The target is the autoproteolytic subunit of DNA polymerase V from Pontibacter, an error-prone polymerase that copies past DNA damage. Its binding site combines hydrophobic side chains on strands with loops rich in charged residues.

Target sequence: MILETVMRNINGTVFGKAYFPDMQDATEFALFGDKVACGFPSPAADYIEETINLNRHLIRNPSSTYFIKASGESMQEASIRDTDLLIVDKSIKVKNGYPIVCWLNGGFTIKTYRKEKDKVYLEPANPSYQKIELTEGMDFTFWGVVSYSIHNCLPSLP

Starting binder, a nanobody: QVQLVESGGGSVQAGGSLRLSCAASGYTSILLAMGWFRQAPGKEREGVAALNLVNGRTYYADSVKGRFTVSLDNAKNTVYLQMNSLKPEDTALYYCAASLLQPDDELDPDEYDYWGQGTQVTVSA

Computed backbone of the complex, before any changes:
Amino acid sequence: MILETVMRNINGTVFGKAYFPDMQDATEFALFGDKVACGFPSPAADYIEETINLNRHLIRNPSSTYFIKASGESMQEASIRDTDLLIVDKSIKVKNGYPIVCWLNGGFTIKTYRKEKDKVYLEPANPSYQKIELTEGMDFTFWGVVSYSIHNCLPSLP
Amino acid sequence: QVQLVESGGGSVQAGGSLRLSCAASGYTSILLAMGWFRQAPGKEREGVAALNLVNGRTYYADSVKGRFTVSLDNAKNTVYLQMNSLKPEDTALYYCAASLLQPDDELDPDEYDYWGQGTQVTVSA
Repeated sequence: MILETVMRNINGTVFGKAYFPDMQDATEFALFGDKVACGFPSPAADYIEETINLNRHLIRNPSSTYFIKASGESMQEASIRDTDLLIVDKSIKVKNGYPIVCWLNGGFTIKTYRKEKDKVYLEPANPSYQKIELTEGMDFTFWGVVSYSIHNCLPSLP
Repeated sequence: QVQLVESGGGSVQAGGSLRLSCAASGYTSILLAMGWFRQAPGKEREGVAALNLVNGRTYYADSVKGRFTVSLDNAKNTVYLQMNSLKPEDTALYYCAASLLQPDDELDPDEYDYWGQGTQVTVSA
């Protein structure tokens, strides 16, 4: 079952779609037992030693986890690209350098969380964008840590 | 800029109860954890109880489990510490603290960024 919910700002205004995990699917897929070497073919690449259920692999705390699509290029150097599918977990303890989803001044955004002494910064992972110091008056709410970004490596047609 | 103000301390006989309050003001939406710490004369400051402000989970030192309860009133930006079955060993200056990061060890005072001035709790035998 695919669960759909709508992310809301403080005033209840609807801004987009978030998806919740459906943990009933027990399907397992093949997983190579060894890492595949980039550059040379690996003899172990032909040998399947393990299986994986993607929900169990990617989702530690289903009740605190949701999925969103990334938009824009401000997080490119953190390996989060436009249209990536993000796995966001509100139960992950935020640390310096973690990408987070947050509400900021009327919109949801994805930034790197940075604390320096008693100041908090929201940093883009793109040198074309400016970091933001969180100061009183800004409407900030933490919405979870991005644990995975799933990037579609295939080009799309117009 | 976050300010923390503790209240509710005082003197009580062993077996009694007290409720401490910590009112947070200023830019409180950036806080991710809050906790209660205590320091007796000649001892190091130690964690008592803490609350993850994101998911509401609570954490307690072994010495207070079952006797103390931490809770949050979001409407008032106030964290409480209900202290029951108090012992003379609980006598200390109690501090409220808040963190801009979620601590790895919620009872480690070194992981907290803002501190109140403290409120004295004295438990007589």

All structures and changes in binding here are computed, and none has been checked by experiment. Numbering runs sequentially along each chain, not by an antibody scheme. Mutations are made in the working design, the best nanobody so far, whose binding loops are CDR1, CDR2 and CDR3.

## Design 1: L101→E, E106→P

Do L101→E and E106→P in CDR3 favour or disfavour complex formation?

Prediction: They disfavour it. L101 sits against target V94, K95, Y113 and K115, while E106 forms a salt bridge with target K93. The mutant has no reliable bound structure, perhaps because it sacrifices both hydrophobic packing and a charge pair.

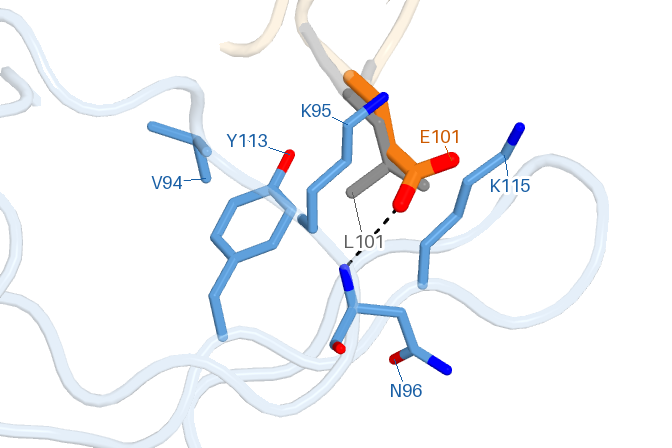
L101→E, with the old side chain gray, the new one orange, and target residues including V94 and Y113 blue. The close-ups each come from a single predicted structure, whose polar contacts are dashed; the discussion ignores those that don't recur across predictions.

## Design 2: I30→S

Does I30→S in CDR1 reduce binding?

Prediction: Yes, sharply. I30 rests on target L134, and small, polar serine probably cannot replace that greasy contact. How this mutant docks is uncertain.

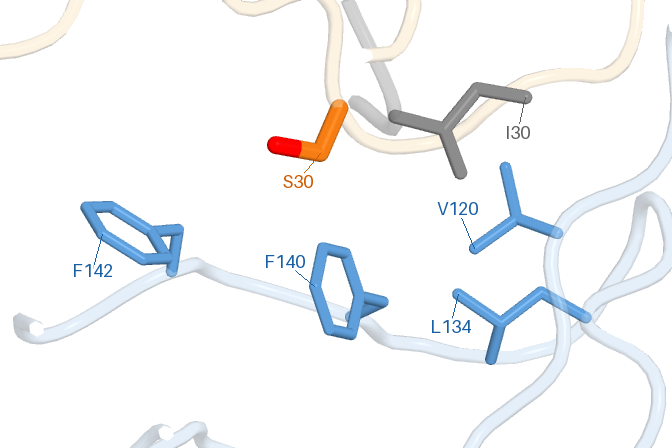
I30→S overlaid on the earlier pose, near target V120, L134 and F140.

## Design 3: L101→F, Y114→G

Should we worry about L101→F and Y114→G in CDR3?

Prediction: Yes, binding worsens greatly. No dependable pose emerges. Phenylalanine may crowd the leucine's space, while glycine removes the tyrosine that hydrogen-bonds to the backbone of target D118.

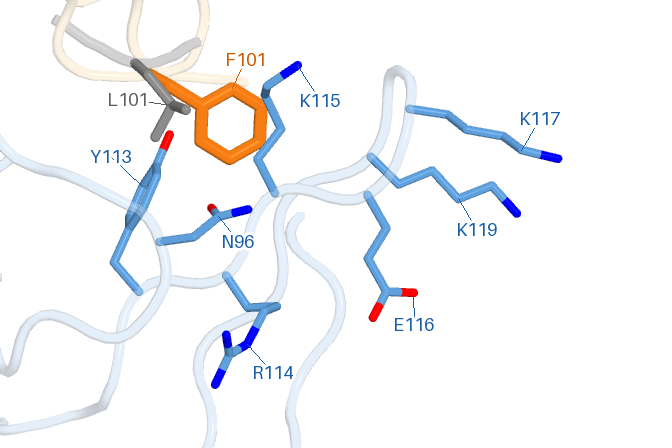
L101→F overlaid on the earlier pose, near target Y113 and K115.

## Design 4: S29→G, L101→I

Is the complex favoured or disfavoured by S29→G and L101→I?

Prediction: Disfavoured. Glycine removes the CDR1 hydroxyl that bonds to the backbone of target F140, and isoleucine branches earlier than leucine, which may spoil its fit. With the docking unclear, either could be responsible.

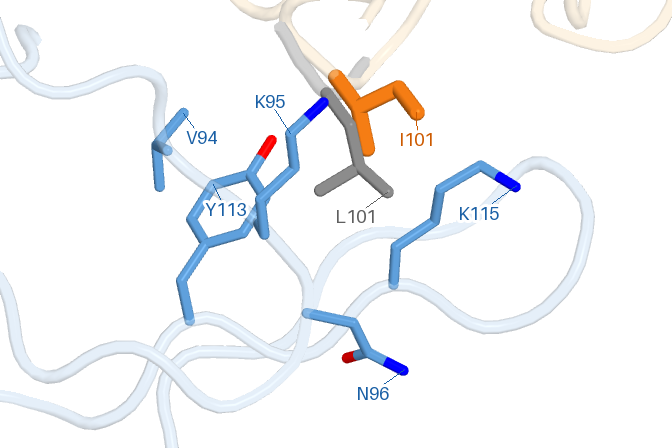
L101→I beside target V94, K95, Y113 and K115.

## Design 5: Q102→M

Does Q102→M in CDR3 weaken binding?

Prediction: Yes, so the starting nanobody remains the working design. Q102 leans on target K93 and hydrogen-bonds through its backbone to target K95. Nonpolar methionine may suit this charged loop less well, though there is no trustworthy pose to check.

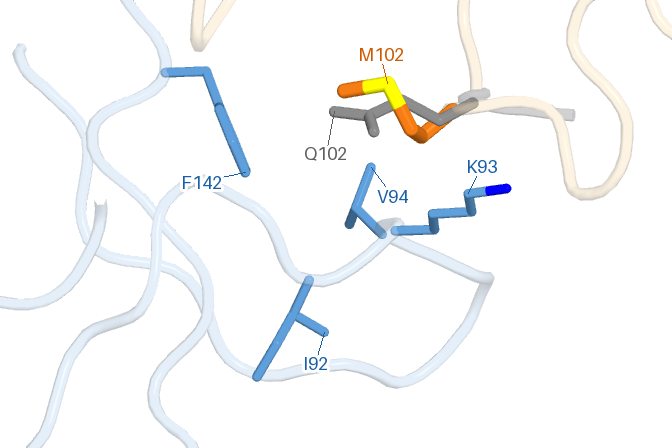
Q102→M beside target K93 and V94.

## Design 6: N52→D, Q102→G

Are N52→D and Q102→G cause for concern?

Prediction: No, binding should improve, and both enter the working design. G102 gives up packing against target K93, keeps the bond to target K95 and adds a backbone-to-backbone hydrogen bond with target V94. Glycine plausibly lets the main chains draw closer. Position 52, in CDR2, makes no lasting contact before or after, but may still contribute.

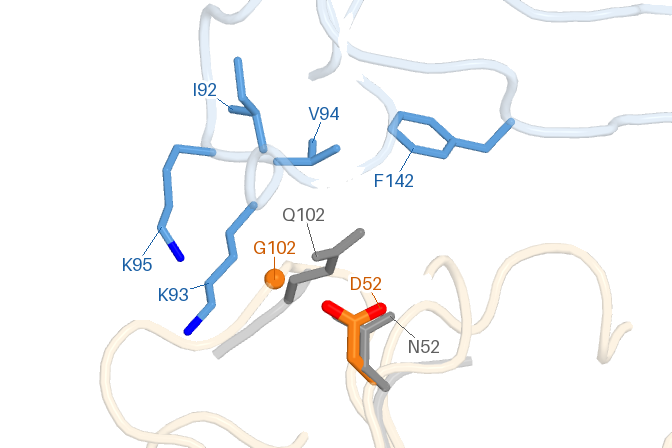
Q102→G and N52→D with target K93, V94 and K95.

## Design 7: L100→I

Does L100→I in CDR3 favour or disfavour the complex?

Prediction: Neither, so the working design keeps leucine. Both isomers touch target K115, D118 and V120 and make a backbone hydrogen bond to target Y113, suggesting some tolerance of shape here.

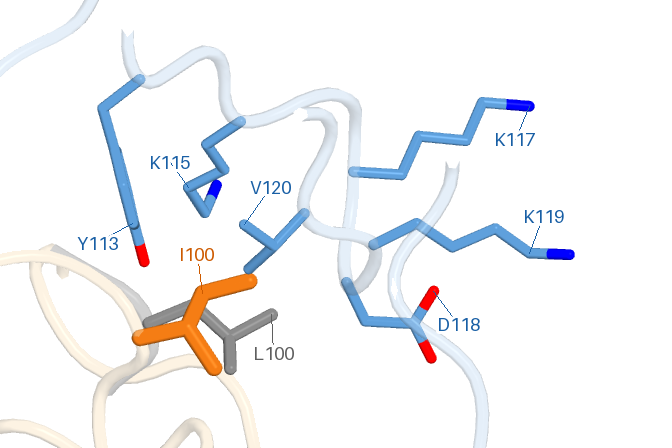
L100→I among target Y113, K115, D118 and V120.

## Design 8: L32→F

Does L32→F in CDR1 reduce binding?

Prediction: No, it greatly increases it, and F32 joins the working design. The ring retains leucine's contacts with target V94 and F142 and also reaches target Y113, probably filling this aromatic patch better. Elsewhere, binder Q1 gains a hydrogen bond to the backbone of target E136, and binder I30 loses contact with target L134.

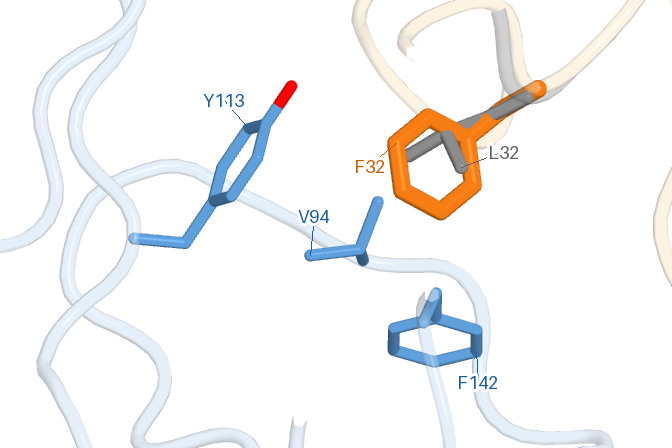
L32→F beside target V94, Y113 and F142.

## Design 9: Y27→L, L100→V

Should we worry that Y27→L and L100→V might hurt binding?

Prediction: No, they should enhance it, and both carry forward. In CDR1, L27 still lies against target L134, T135 and E136, but loses tyrosine's packing with target M138 and its hydrogen bonds. V100 lets go of target D118 while keeping its other partners.

The smaller side chains may let the loops settle differently: binder S29 now packs against target F140, and binder I30 against target V120 and L134. Meanwhile, binder Q1 loses its hydrogen bond, and binder D113 stops packing against target K115.

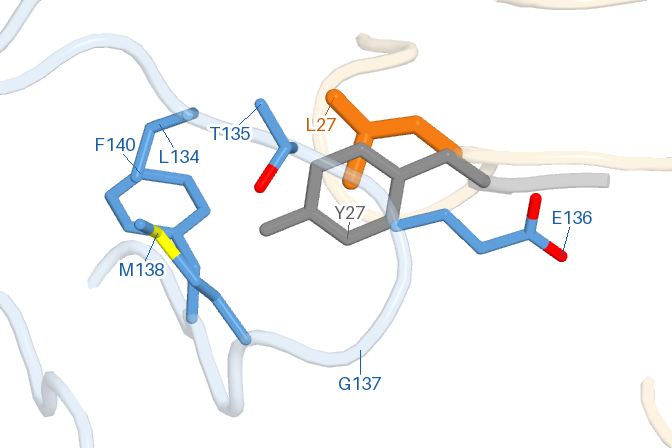
Y27→L beside target L134, T135, E136 and M138.

## Design 10: F32→K, G102→Y

Is complex formation favoured or disfavoured by F32→K and G102→Y?

Prediction: Strongly disfavoured. The mutant cannot be placed reliably. Lysine would bring charge into the aromatic patch, and tyrosine would add bulk where the backbones meet.

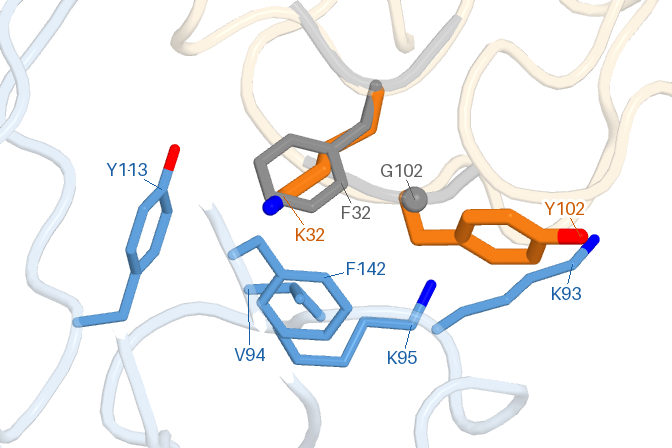
F32→K and G102→Y overlaid on the earlier pose, near target V94, Y113 and F142.

## Design 11: L101→W, D113→Q

Do L101→W and D113→Q in CDR3 weaken binding?

Prediction: Yes, severely. Tryptophan may be too large for the leucine's niche, and neutral glutamine cannot preserve the salt bridge from binder D113 to target K115. The bound arrangement is unresolved.

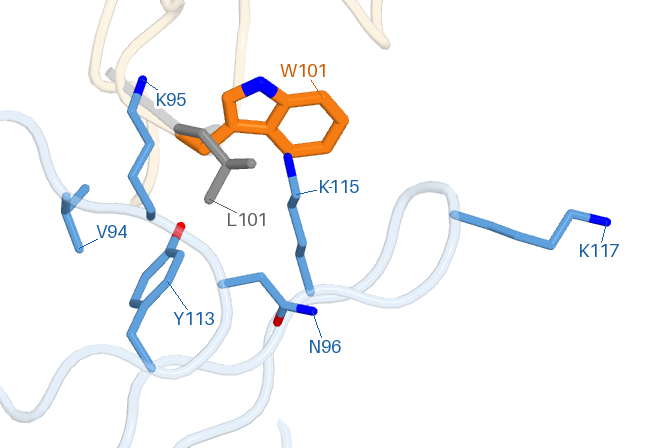
L101→W among target V94, K95, Y113 and K115.

## Design 12: P103→G, D104→N

Is there reason to worry about P103→G and D104→N in CDR3?

Prediction: Yes, binding falls steeply. Proline may brace the backbone that bonds to target K93, whereas glycine is flexible. Asparagine removes the charge that pairs with target K95. No convincing pose is available to test either explanation.

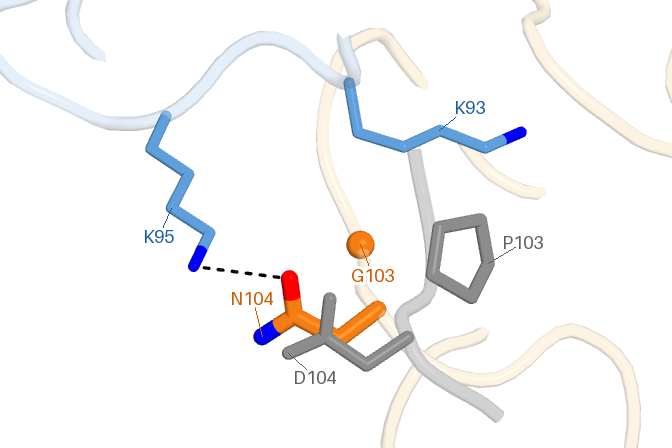
P103→G and D104→N beside target K93 and K95.

## Design 13: G26→R, G102→A

Do G26→R and G102→A favour or disfavour the complex?

Prediction: They disfavour it. Position 26, in CDR1, only grazes target E136 either way. A102 keeps glycine's hydrogen bonds and touches target K93, to which binder D104 gains a backbone bond. Binder I30 slips off target F140, but these mixed changes do not clearly explain the decline.

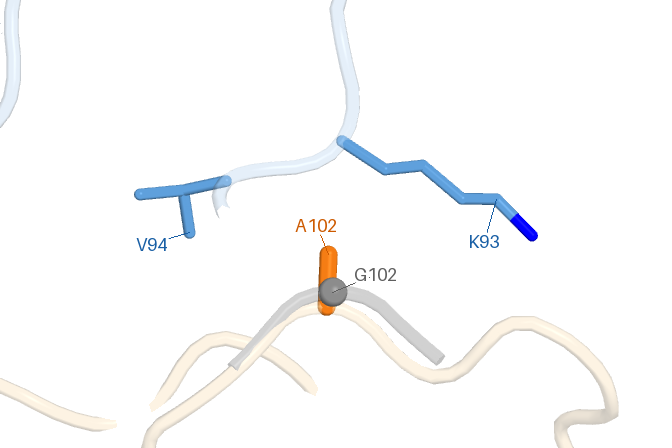
G102→A beside target K93 and V94.

## Design 14: V100→R, G102→Y

Do V100→R and G102→Y reduce binding?

Prediction: Yes, by a wide margin. V100 nestles against target K115 and V120, where a long, positive arginine could meet crowding and repulsion. Tyrosine may also obstruct the backbone pairing, though the docking is uncertain.

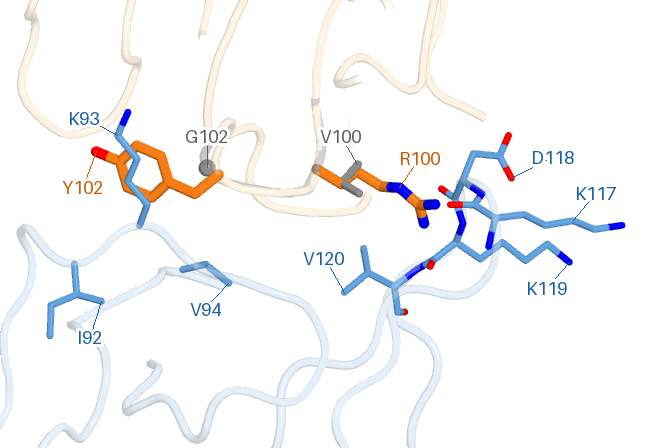
G102→Y and V100→R overlaid on the earlier pose, near target V94, D118 and V120.

## Design 15: G26→V

Should G26→V worry us?

Prediction: Yes, binding worsens. Valine makes fuller contact with target E136, and binder D52 gains a salt bridge with target K93, yet binder S29 loses its packing against target F140. Glycine may permit a CDR1 shape that matters more than the added contacts.

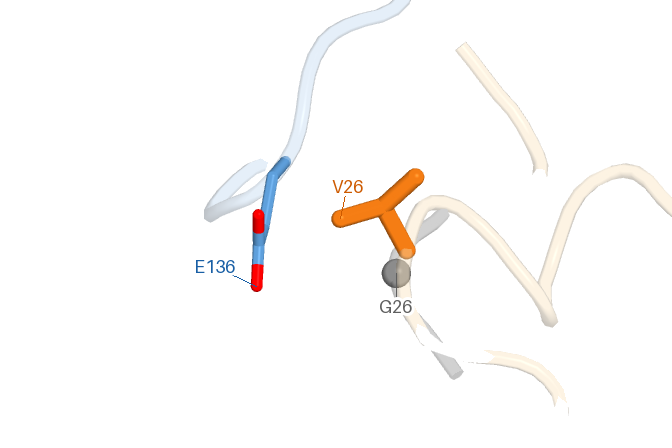
G26→V beside target E136.

## Design 16: S29→M, G102→W

Is the complex favoured or disfavoured by S29→M and G102→W?

Prediction: Heavily disfavoured. M29 reaches target M138 as well as F140, and W102 spreads over target S91, I92 and K93 with its backbone bonds intact. However, binder I30 and V54 lose contact with target F140 and F142, respectively. The extra bulk may lever the nanobody off those rings.

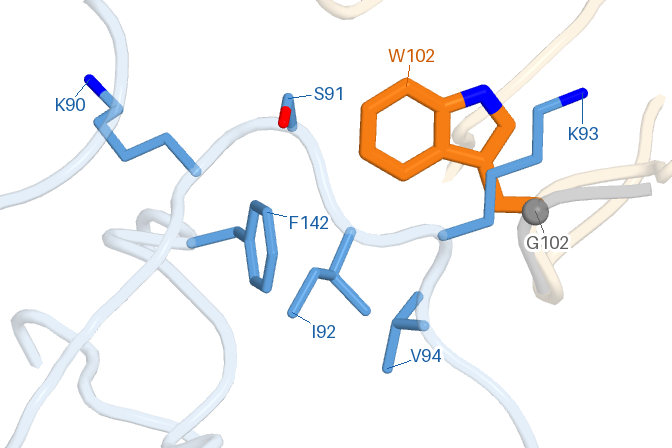
G102→W beside target S91, I92, K93 and V94.

## Design 17: L27→F, D104→Y

Do L27→F and D104→Y weaken binding?

Prediction: Yes, drastically. Tyrosine forfeits the salt bridge to target K95, and phenylalanine may fit less well than leucine against target L134, T135 and E136. Without a reliable pose, both explanations are tentative.

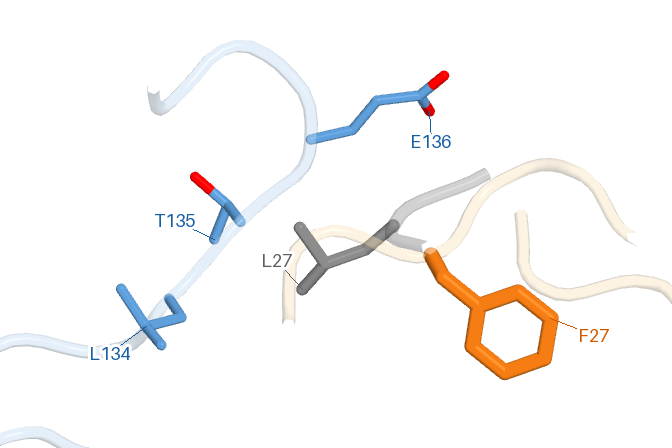
L27→F overlaid on the earlier pose, near target L134, T135 and E136.

## What this target wants

The best overall is design 9, carrying Y27→L, L32→F, N52→D, L100→V and Q102→G. It is predicted to bind far better than the start, with a confidently modelled interface.

Final sequence: QVQLVESGGGSVQAGGSLRLSCAASGLTSILFAMGWFRQAPGKEREGVAALDLVNGRTYYADSVKGRFTVSLDNAKNTVYLQMNSLKPEDTALYYCAASVLGPDDELDPDEYDYWGQGTQVTVSA

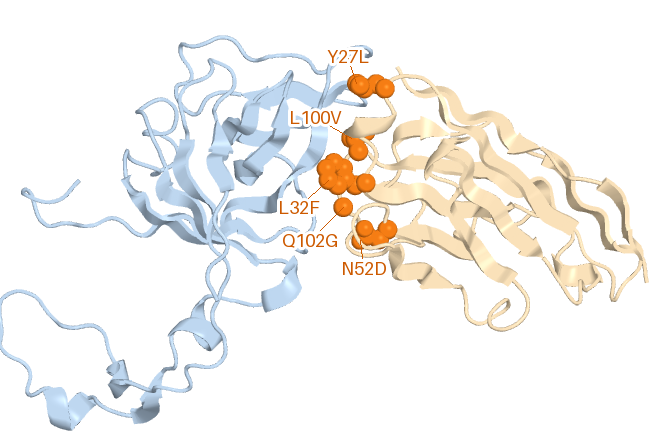
The final complex, with the target pale blue, the binder pale orange and the mutated side chains as orange spheres.

The predictions favour a closely fitted hydrophobic core. Binder F32, the one gain isolated to a single mutation, meets target V94, Y113 and F142. Around it, aliphatic side chains suit binder positions 27, 30, 100 and 101, with binder V54 covering target K90 and F142. Every design replacing L101 fares worse, although each carries a second mutation.

At the edges, the models favour glycine at binder position 102 for backbone pairing, glycine at 26, and keeping S29 and P103. Acidic binder residues D104, E106 and D113 complement target K95, K93 and K115, respectively.

The predictions argue against polar or charged side chains in the core, bulk at the glycines and loss of the salt bridges. Extra contacts are no guarantee of improvement, especially when CDR1 loses packing against target F140.